The target is the DnaD domain protein of Staphylococcus haemolyticus.

Target sequence: KSKKNYTRKNNSSINSDSDISKIFQLITKEIEMIQSPLKLQELEDEINLIKDNKLEITKVAIKYCKENNKDINYLIKVLKNWNNQGVDTKEKALAKVTPKKKKSNETDDVFATMKEKLGAN

Starting nanobody, numbered sequentially along the chain: EVQLVESGGGLVQAGGSLRLSCAASGSVFLEYLSGWYRQAPGKQRVVVASILTSGSTLYSNSVKGRFTISRDNAKNTVYLQMNSLKPEDTAVYYCWLFDPRDEEYWGQGTQVTVSS

Predicted structure:
């Protein structure tokens, strides 16, 4: 029972319909129009778990997905992981998508085979 | 337990308008995820518009600005207002509802035919 979801009297960042609408418009524009009702529900649930900085954190994930040609399934997984790891600021989200060695122009999946050739660089 | 009945389809000239209705019976899920799909001849079924549990609306690029999804909780009905219709919009339109028990419900479909 989702009794807590009916409190919309405060238009704060915690429960802003404007942020949810902006996020889903951006997902549709940058990634894809979600075809699966189940994926829509899962994604909305994960986004609603982000109490603070919802728009900023989710934008980081969406941008990463777009730049690395990841789909909605990947986005859902990323947000689930971040919610479990306590990612509650933009800076923490950026740290998750930024290579530790500052290799900002590298995509992990695309360069996996090149890593074999060069070792661990 | 939930039954979805679509209505409002038909034949219309390009540039015209139609309003589809999808009445839900049985257990009422007024604020649940719902939407409309369409399937053109020989094509796969694709989403046209969705209403999220938050009330936010989403549209495919092909219909954005021309179609409006809405719901009337008192009548337990989801609507799709289709304006500026094009021959490319010709399809069977299905409504759908996702309830909190993680079950999907689909209507029988209603034919929309847009003549040039």
């Amino acid at each position: 029972k989702s009794k807590k979801n009916y409190t919309r009297k405060n238009n704060s960042s915690i429960n802003s319909d404007s942020d949810i609408s902006k996020i889903f418009q951006l997902i549709t524009k940058e990634i894809e129009m979600i075809q699966s009702p189940l994926k829509l529900q899962e994604l909305e649930d994960e986004i609603n778990l982000i109490k603070d900085n919802k728009l900023e954190i989710t934008k980081v994930a969406i941008k990463y997905c777009k730049e690395n040609n990841k789909d909605i399934n990947y986005l859902i997984k990323v947000l689930k992981n971040w919610n479990n790891q306590g990612v509650d600021t933009k800076e923490k989200a950026l740290a998750k998508v930024t290579p530790k060695k500052k290799k900002s122009n590298e995509t992990d999946d695309v360069f996996a085979t090149m890593k074999e050739k060069l070792g661990a660089n | 337990e939930v039954q979805l009945v679509e209505s409002g389809g038909g034949l219309v000239q390009a540039g015209g308008s139609l309003r589809l209705s999808c009445a839900a019976s049985g257990s009422v899920f007024l604020e649940y995820l719902s939407g409309w799909y369409r399937q053109a001849p020989g094509k796969q079924r694709v989403v046209v518009a969705s209403i999220l549990t938050s009330g936010s609306t989403l549209y495919s690029n092909s219909v954005k600005g021309r179609f409006t999804i809405s719901r009337d909780n008192a009548k337990n009905t989801v609507y799709l207002q289709m304006n500026s219709l094009k021959p490319e919009d010709t399809a069977v339109y299905y409504c759908w509802l996702f309830d909190p028990r993680d079950e999907e419900y689909w209507g029988q479909g209603t034919q929309v035919t847009v003549s040039s």

All structures and outcomes here are computed from modelled complexes, and none has been measured.

## Variant 1: S56R/L58R

The double replacement S56R/L58R in CDR2 underperforms the starting design by a wide margin in silico. Originally, S56 rests against the target's S21, and L58 against its hydrophobic F24 and M33. The variant cannot be placed reliably, so its contacts are unknown. Two long, charged side chains may suit this partly nonpolar surface poorly, but their effects cannot be separated.

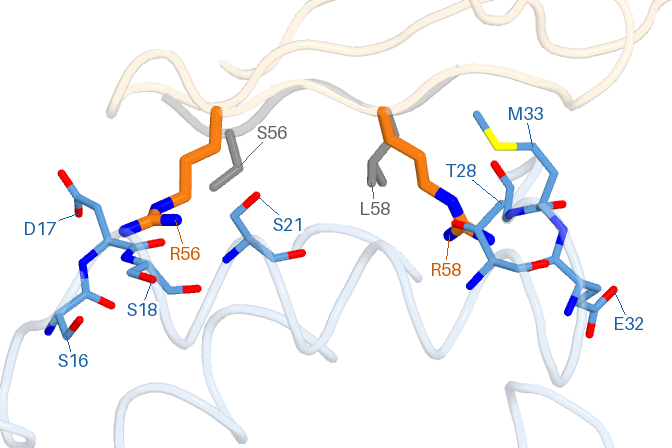
S56R/L58R is laid onto the earlier pose near target S21, T28, M33 and I34, with old side chains gray, new ones orange and target residues blue. Here and below, any dashes link polar atoms that lie close in one sampled model; a bond that most other predictions lack is treated as absent in the text.

## Variant 2: L58M

L58M, on its own, is predicted to be damaging. Methionine preserves the hydrophobic character of the leucine that meets target F24 and M33, yet the model settles on no dependable pose. A flexible, unbranched chain may fill this site less well than leucine does.

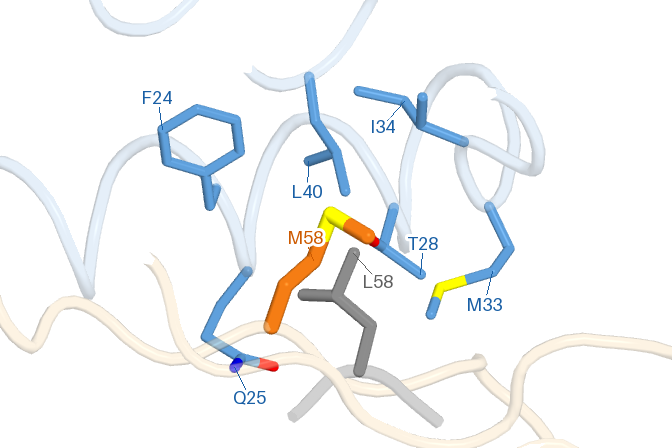
L58M is shown with target F24, Q25, T28 and M33.

## Variant 3: S56T/D102R

S56T/D102R strongly outperforms the baseline in silico and is carried forward. In CDR2, threonine keeps serine's contact with target S21 while adding a methyl group. In CDR3, neither the old aspartate nor the new arginine touches the target consistently. The contacts therefore do not explain the gain, and neither replacement can take the credit alone.

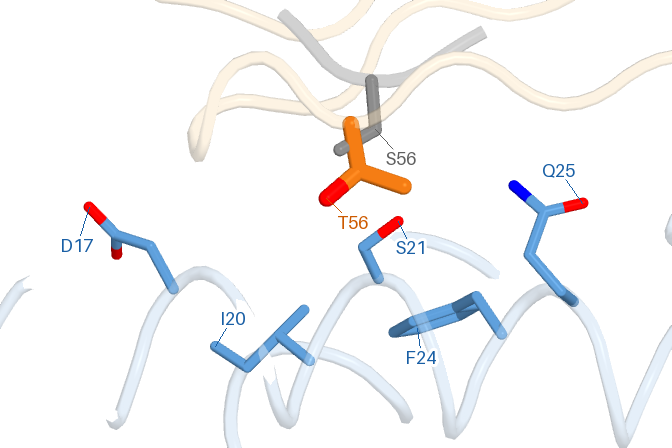
S56T is shown beside target D17, I20, S21, F24 and Q25.

## Variant 4: L33K

In CDR1, L33K is predicted to be advantageous and joins the baseline. Leucine lies against target L40 and Q41. Lysine keeps those contacts and adds a hydrogen bond to Q41 and a salt bridge with target E44. Elsewhere, binder L58 gains contact with target Q25, while binder L52 and T53 lose their interactions with E44.

Lysine plausibly suits the site because its hydrocarbon stem covers L40 while its charged tip reaches polar neighbours. With the surrounding contacts also changing, the gain need not come from the salt bridge.

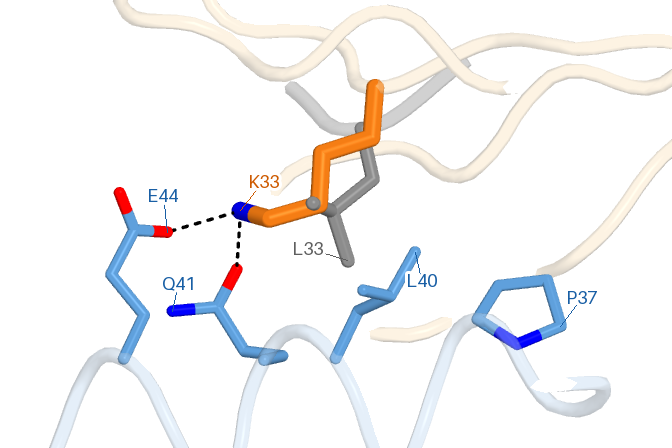
L33K is shown with target P37, L40, Q41 and E44.

## Variant 5: F98V

The CDR3 replacement F98V outperforms the baseline in silico and is kept. Valine touches the same target residues as phenylalanine: P37, L38 and Q41. Around it, new contacts form between binder K33 and target E44, binder W96 and target L40, and binder R102 and target E42. Removing the bulky ring may let these neighbours settle closer to the target helix.

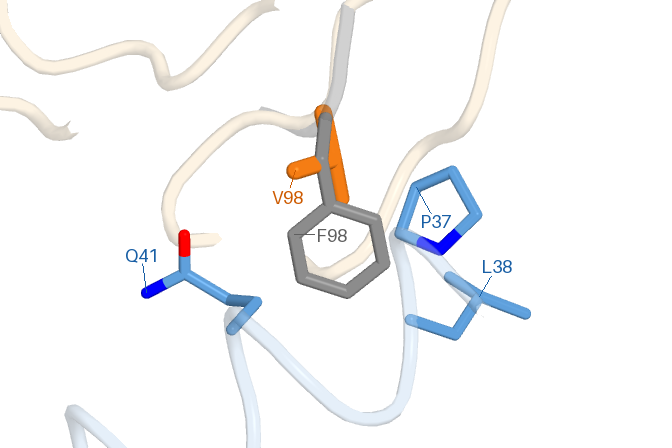
F98V is shown with target P37, L38 and Q41, the old binder laid onto the new pose.

## Variant 6: W96V

Also in CDR3, W96V is predicted to be severely damaging. Tryptophan spans target P37 and L40, whereas valine reaches only P37. The pose shifts: binder Y37 gains contacts with target Q35 and P37, but binder T57 loses its backbone hydrogen bond to target Q25, and binder L58 leaves Q25 and M33. The broad indole ring appears to support an orientation that also keeps CDR2 seated.

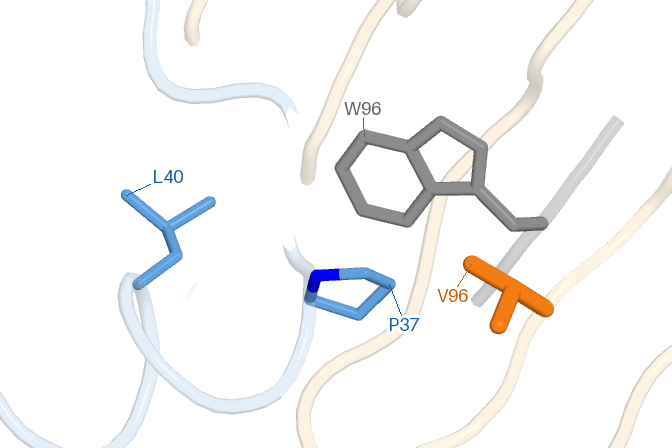
W96V is shown beside target P37 and L40.

## Variant 7: E104V

E104V in CDR3 is predicted to be tolerated, with no clear gain, so the baseline keeps glutamate. Both side chains lie against target P37 and L38. Binder R102 picks up a contact with L38 as binder V98 loses one. Position 104 seems to supply nonpolar contact, which glutamate's stem can provide about as well as valine.

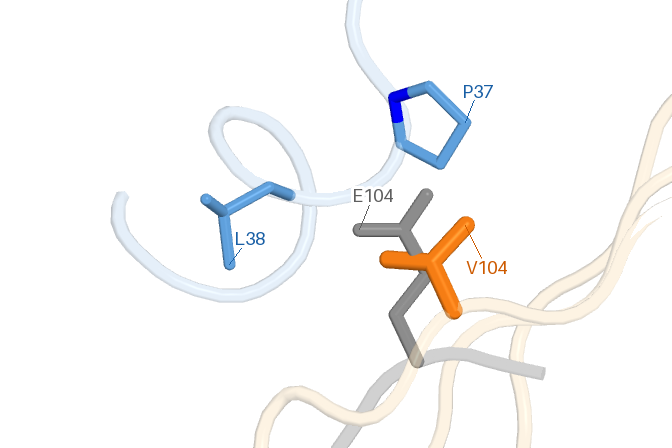
E104V is shown beside target P37 and L38.

## Variant 8: L58I

The CDR2 replacement L58I underperforms in silico. Leucine touches target F24, Q25 and M33; isoleucine retains F24 and M33 but trades Q25 for T28. The two are isomers, so the loss probably reflects shape, with isoleucine branching closer to the backbone. Together with L58M, this suggests that hydrophobicity alone is not enough here.

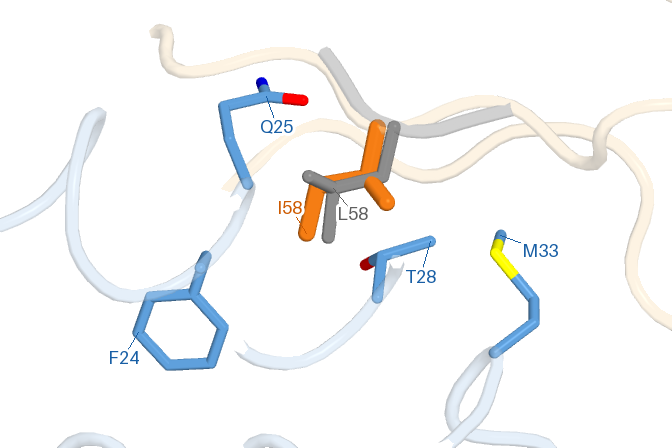
L58I is shown among target F24, Q25, T28 and M33.

## Variant 9: S54Q

S54Q in CDR2 performs on a par with the baseline in silico and is not adopted. Serine sits against target D17, while the longer glutamine only grazes target D17, I20, S21 and E44. Its extra reach finds no firm partner, which suggests that this position has room to spare.

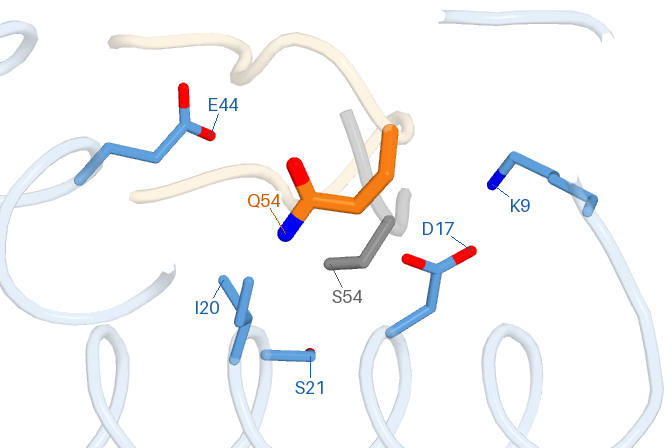
S54Q is shown with target K9, D17, I20, S21 and E44.

## Variant 10: L30I

In CDR1, L30I is predicted to be neutral, and leucine stays. Leucine touches Y6 in a loop near the target's N-terminus, whereas isoleucine makes no consistent target contact. Since losing Y6 carries no evident cost, that interaction is probably peripheral.

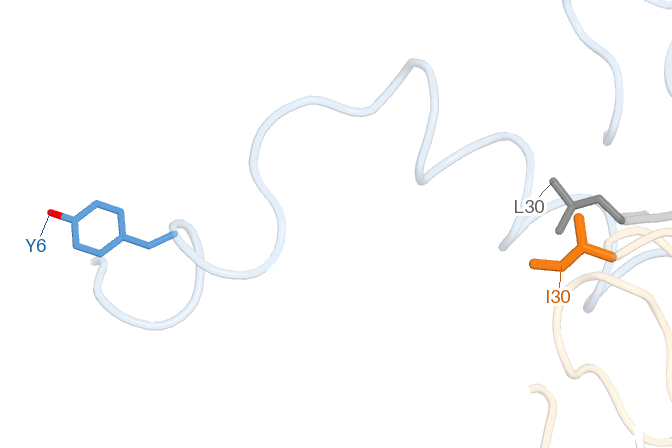
L30I is shown near target Y6.

## Variant 11: T56I

T56I in CDR2 underperforms the baseline heavily in silico. Threonine touches target S21, and isoleucine touches both S21 and I20, so the added hydrophobic contact does not translate into a better result. Isoleucine is larger and lacks the hydroxyl. The site may prefer a small polar group, although no lost contact accounts for the drop.

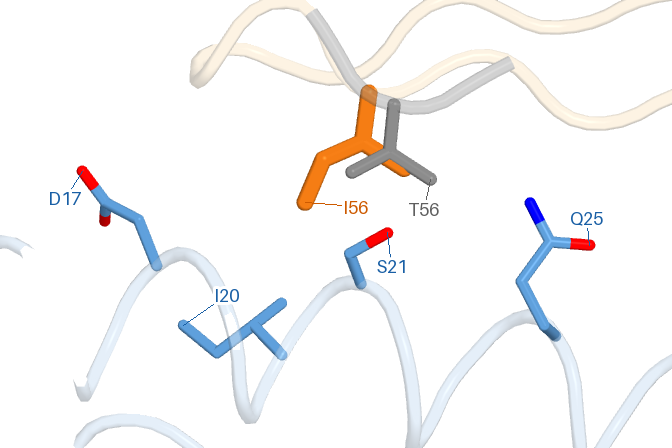
T56I is shown beside target D17, I20, S21 and Q25.

## Variant 12: K33V

The CDR1 replacement K33V is predicted to be tolerated but no better, so lysine remains. Valine still meets target L40 and Q41, but gives up the hydrogen bond to Q41 and all contact with target E44, including the salt bridge. The pose shifts, bringing binder Y37 to target Q35 and P37 and binder L52 to E44, while binder L58 leaves target Q25 and M33.

The salt bridge thus appears dispensable when other contacts can compensate. Leucine also touches L40 and Q41 yet fares worse than lysine, so the exact fit probably matters too.

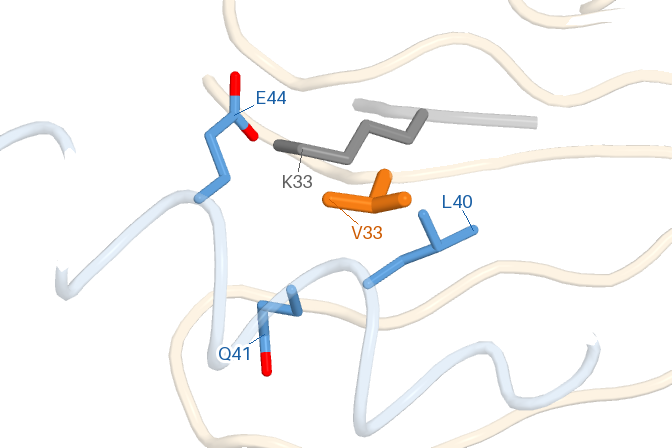
K33V is shown with target L40, Q41 and E44.

## Variant 13: W96V/E104V

Combined in CDR3, W96V/E104V is predicted to be damaging. Position 96 again loses target L40 and keeps P37, while position 104 loses target P37 and keeps L38. The pose shifts, and new contacts from binder Y32 and Y37 accompany losses at binder K33, L58 and V98. The setback is smaller than with W96V alone, but the single replacements point to the missing tryptophan as its likely cause.

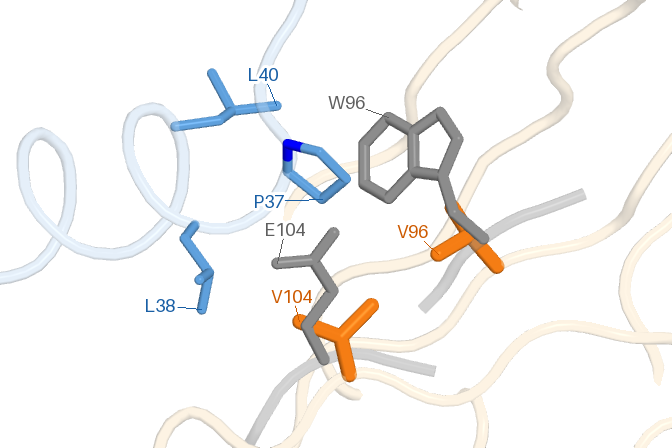
W96V/E104V is shown with target P37, L38 and L40.

## Variant 14: K33P

With K33P in CDR1, the design underperforms in silico. Proline retains a contact with target Q41, but loses lysine's hydrogen bond there and its interactions with target L40 and E44. In the shifted pose, binder L52 and T53 return to E44 and binder R102 leaves target E42. Valine also lacks the polar bonds and is tolerated, so the loss of L40 or proline's backbone constraint is the likelier explanation.

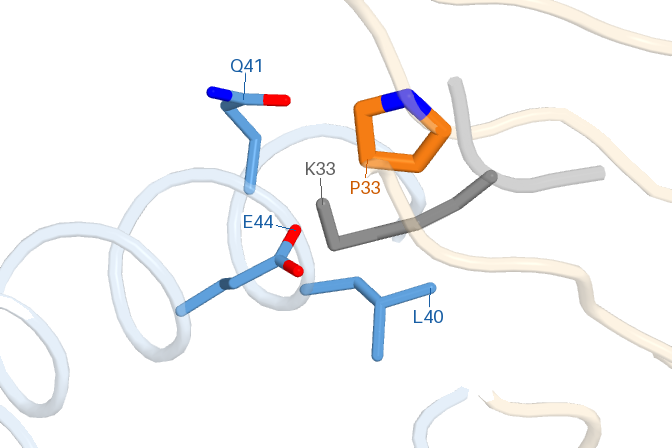
K33P is shown beside target L40, Q41 and E44.

## Variant 15: L52F

L52F in CDR2 comes out level with the baseline in silico and is not retained. Phenylalanine keeps leucine's contacts with target F24 and L40 and extends to target I20 and E44. Binder Y37 and R102 also gain contacts, but binder K33 no longer lies against target Q41, nor binder W96 against L40. The site seems to accept a larger hydrophobic group, with gains and losses roughly cancelling.

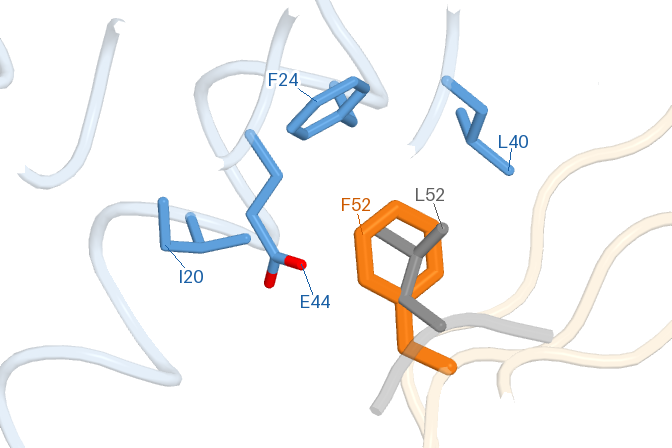
L52F is shown among target I20, F24, L40 and E44.

## Variant 16: P100I

In CDR3, P100I is predicted to be highly damaging. Proline only brushes target Q41, and isoleucine has no stable target contact. Binder R102 loses target E42, while binder Y37 gains interactions with target Q35. So large a loss at so marginal a contact suggests that proline's restricted backbone shapes the loop and positions its neighbours.

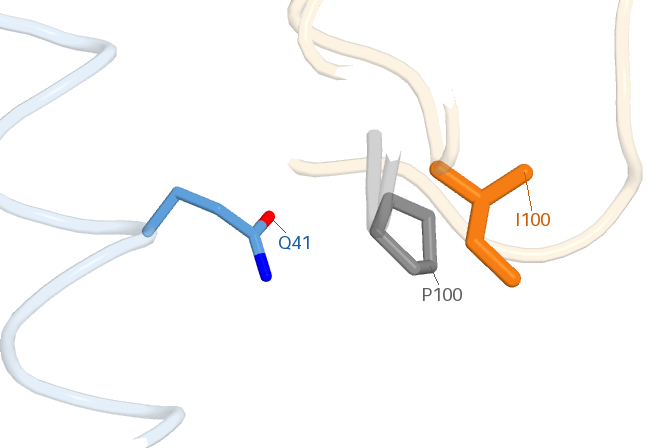
P100I is shown near target Q41.

## Variant 17: P100H

P100H at the same CDR3 position underperforms sharply in silico. Histidine loses proline's faint contact with target Q41. Binder V98 also leaves Q41 and binder R102 again leaves target E42, although binder L52 gains target E44. A polar ring and a hydrophobic chain give similar results, supporting the inference that proline matters for loop conformation.

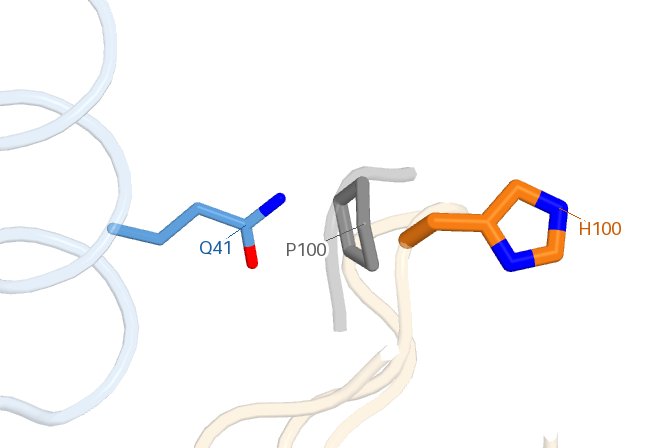
P100H is shown near target Q41.

## What the target wants

The best design overall is variant 5, which carries L33K/S56T/F98V/D102R. It far outperforms the starting nanobody in silico, and its interface is predicted with confidence.

Final sequence: EVQLVESGGGLVQAGGSLRLSCAASGSVFLEYKSGWYRQAPGKQRVVVASILTSGTTLYSNSVKGRFTISRDNAKNTVYLQMNSLKPEDTAVYYCWLVDPRREEYWGQGTQVTVSS

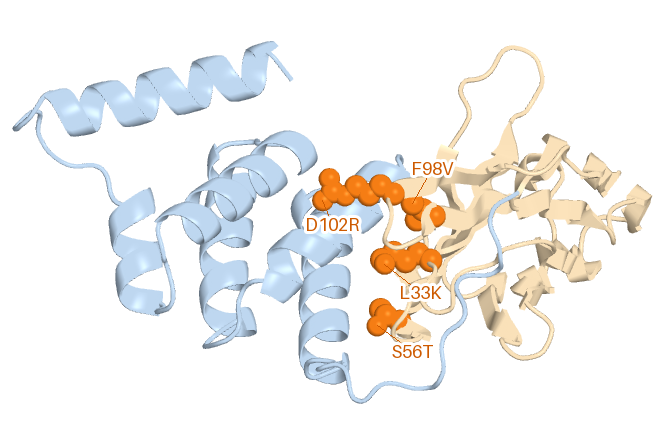
The final complex is shown with the target pale blue, the binder pale orange and the side chains that differ from the start as orange spheres.

The predictions favor nonpolar coverage of two target patches. At target P37, L38 and L40, the binder does best with the broad ring of W96 beside a compact V98, while W106 also touches P37 and position 104 accepts glutamate or valine. At target F24 and M33, leucine is the preferred residue at binder position 58. Binder position 52 bridges F24 and L40 with either leucine or phenylalanine.

Polar interactions surround these patches. Binder V47 and T57 make backbone hydrogen bonds to target Q35 and Q25, respectively, and a small hydroxyl-bearing T56 suits target S21. Binder K33 covers target L40 and pairs with Q41 and E44, though valine does comparably well. In the final model, binder R102 forms salt bridges with target E42 and D45, despite lying close to the like-charged target K80. Its benefit remains uncertain because D102R was never tested apart from S56T.

The predictions argue against shrinking binder W96, replacing P100, or introducing proline at 33, isoleucine at 56, methionine or isoleucine at 58, or arginines at 56 and 58 together. Binder positions 30 and 54 accept the replacements tried but show no gain from them.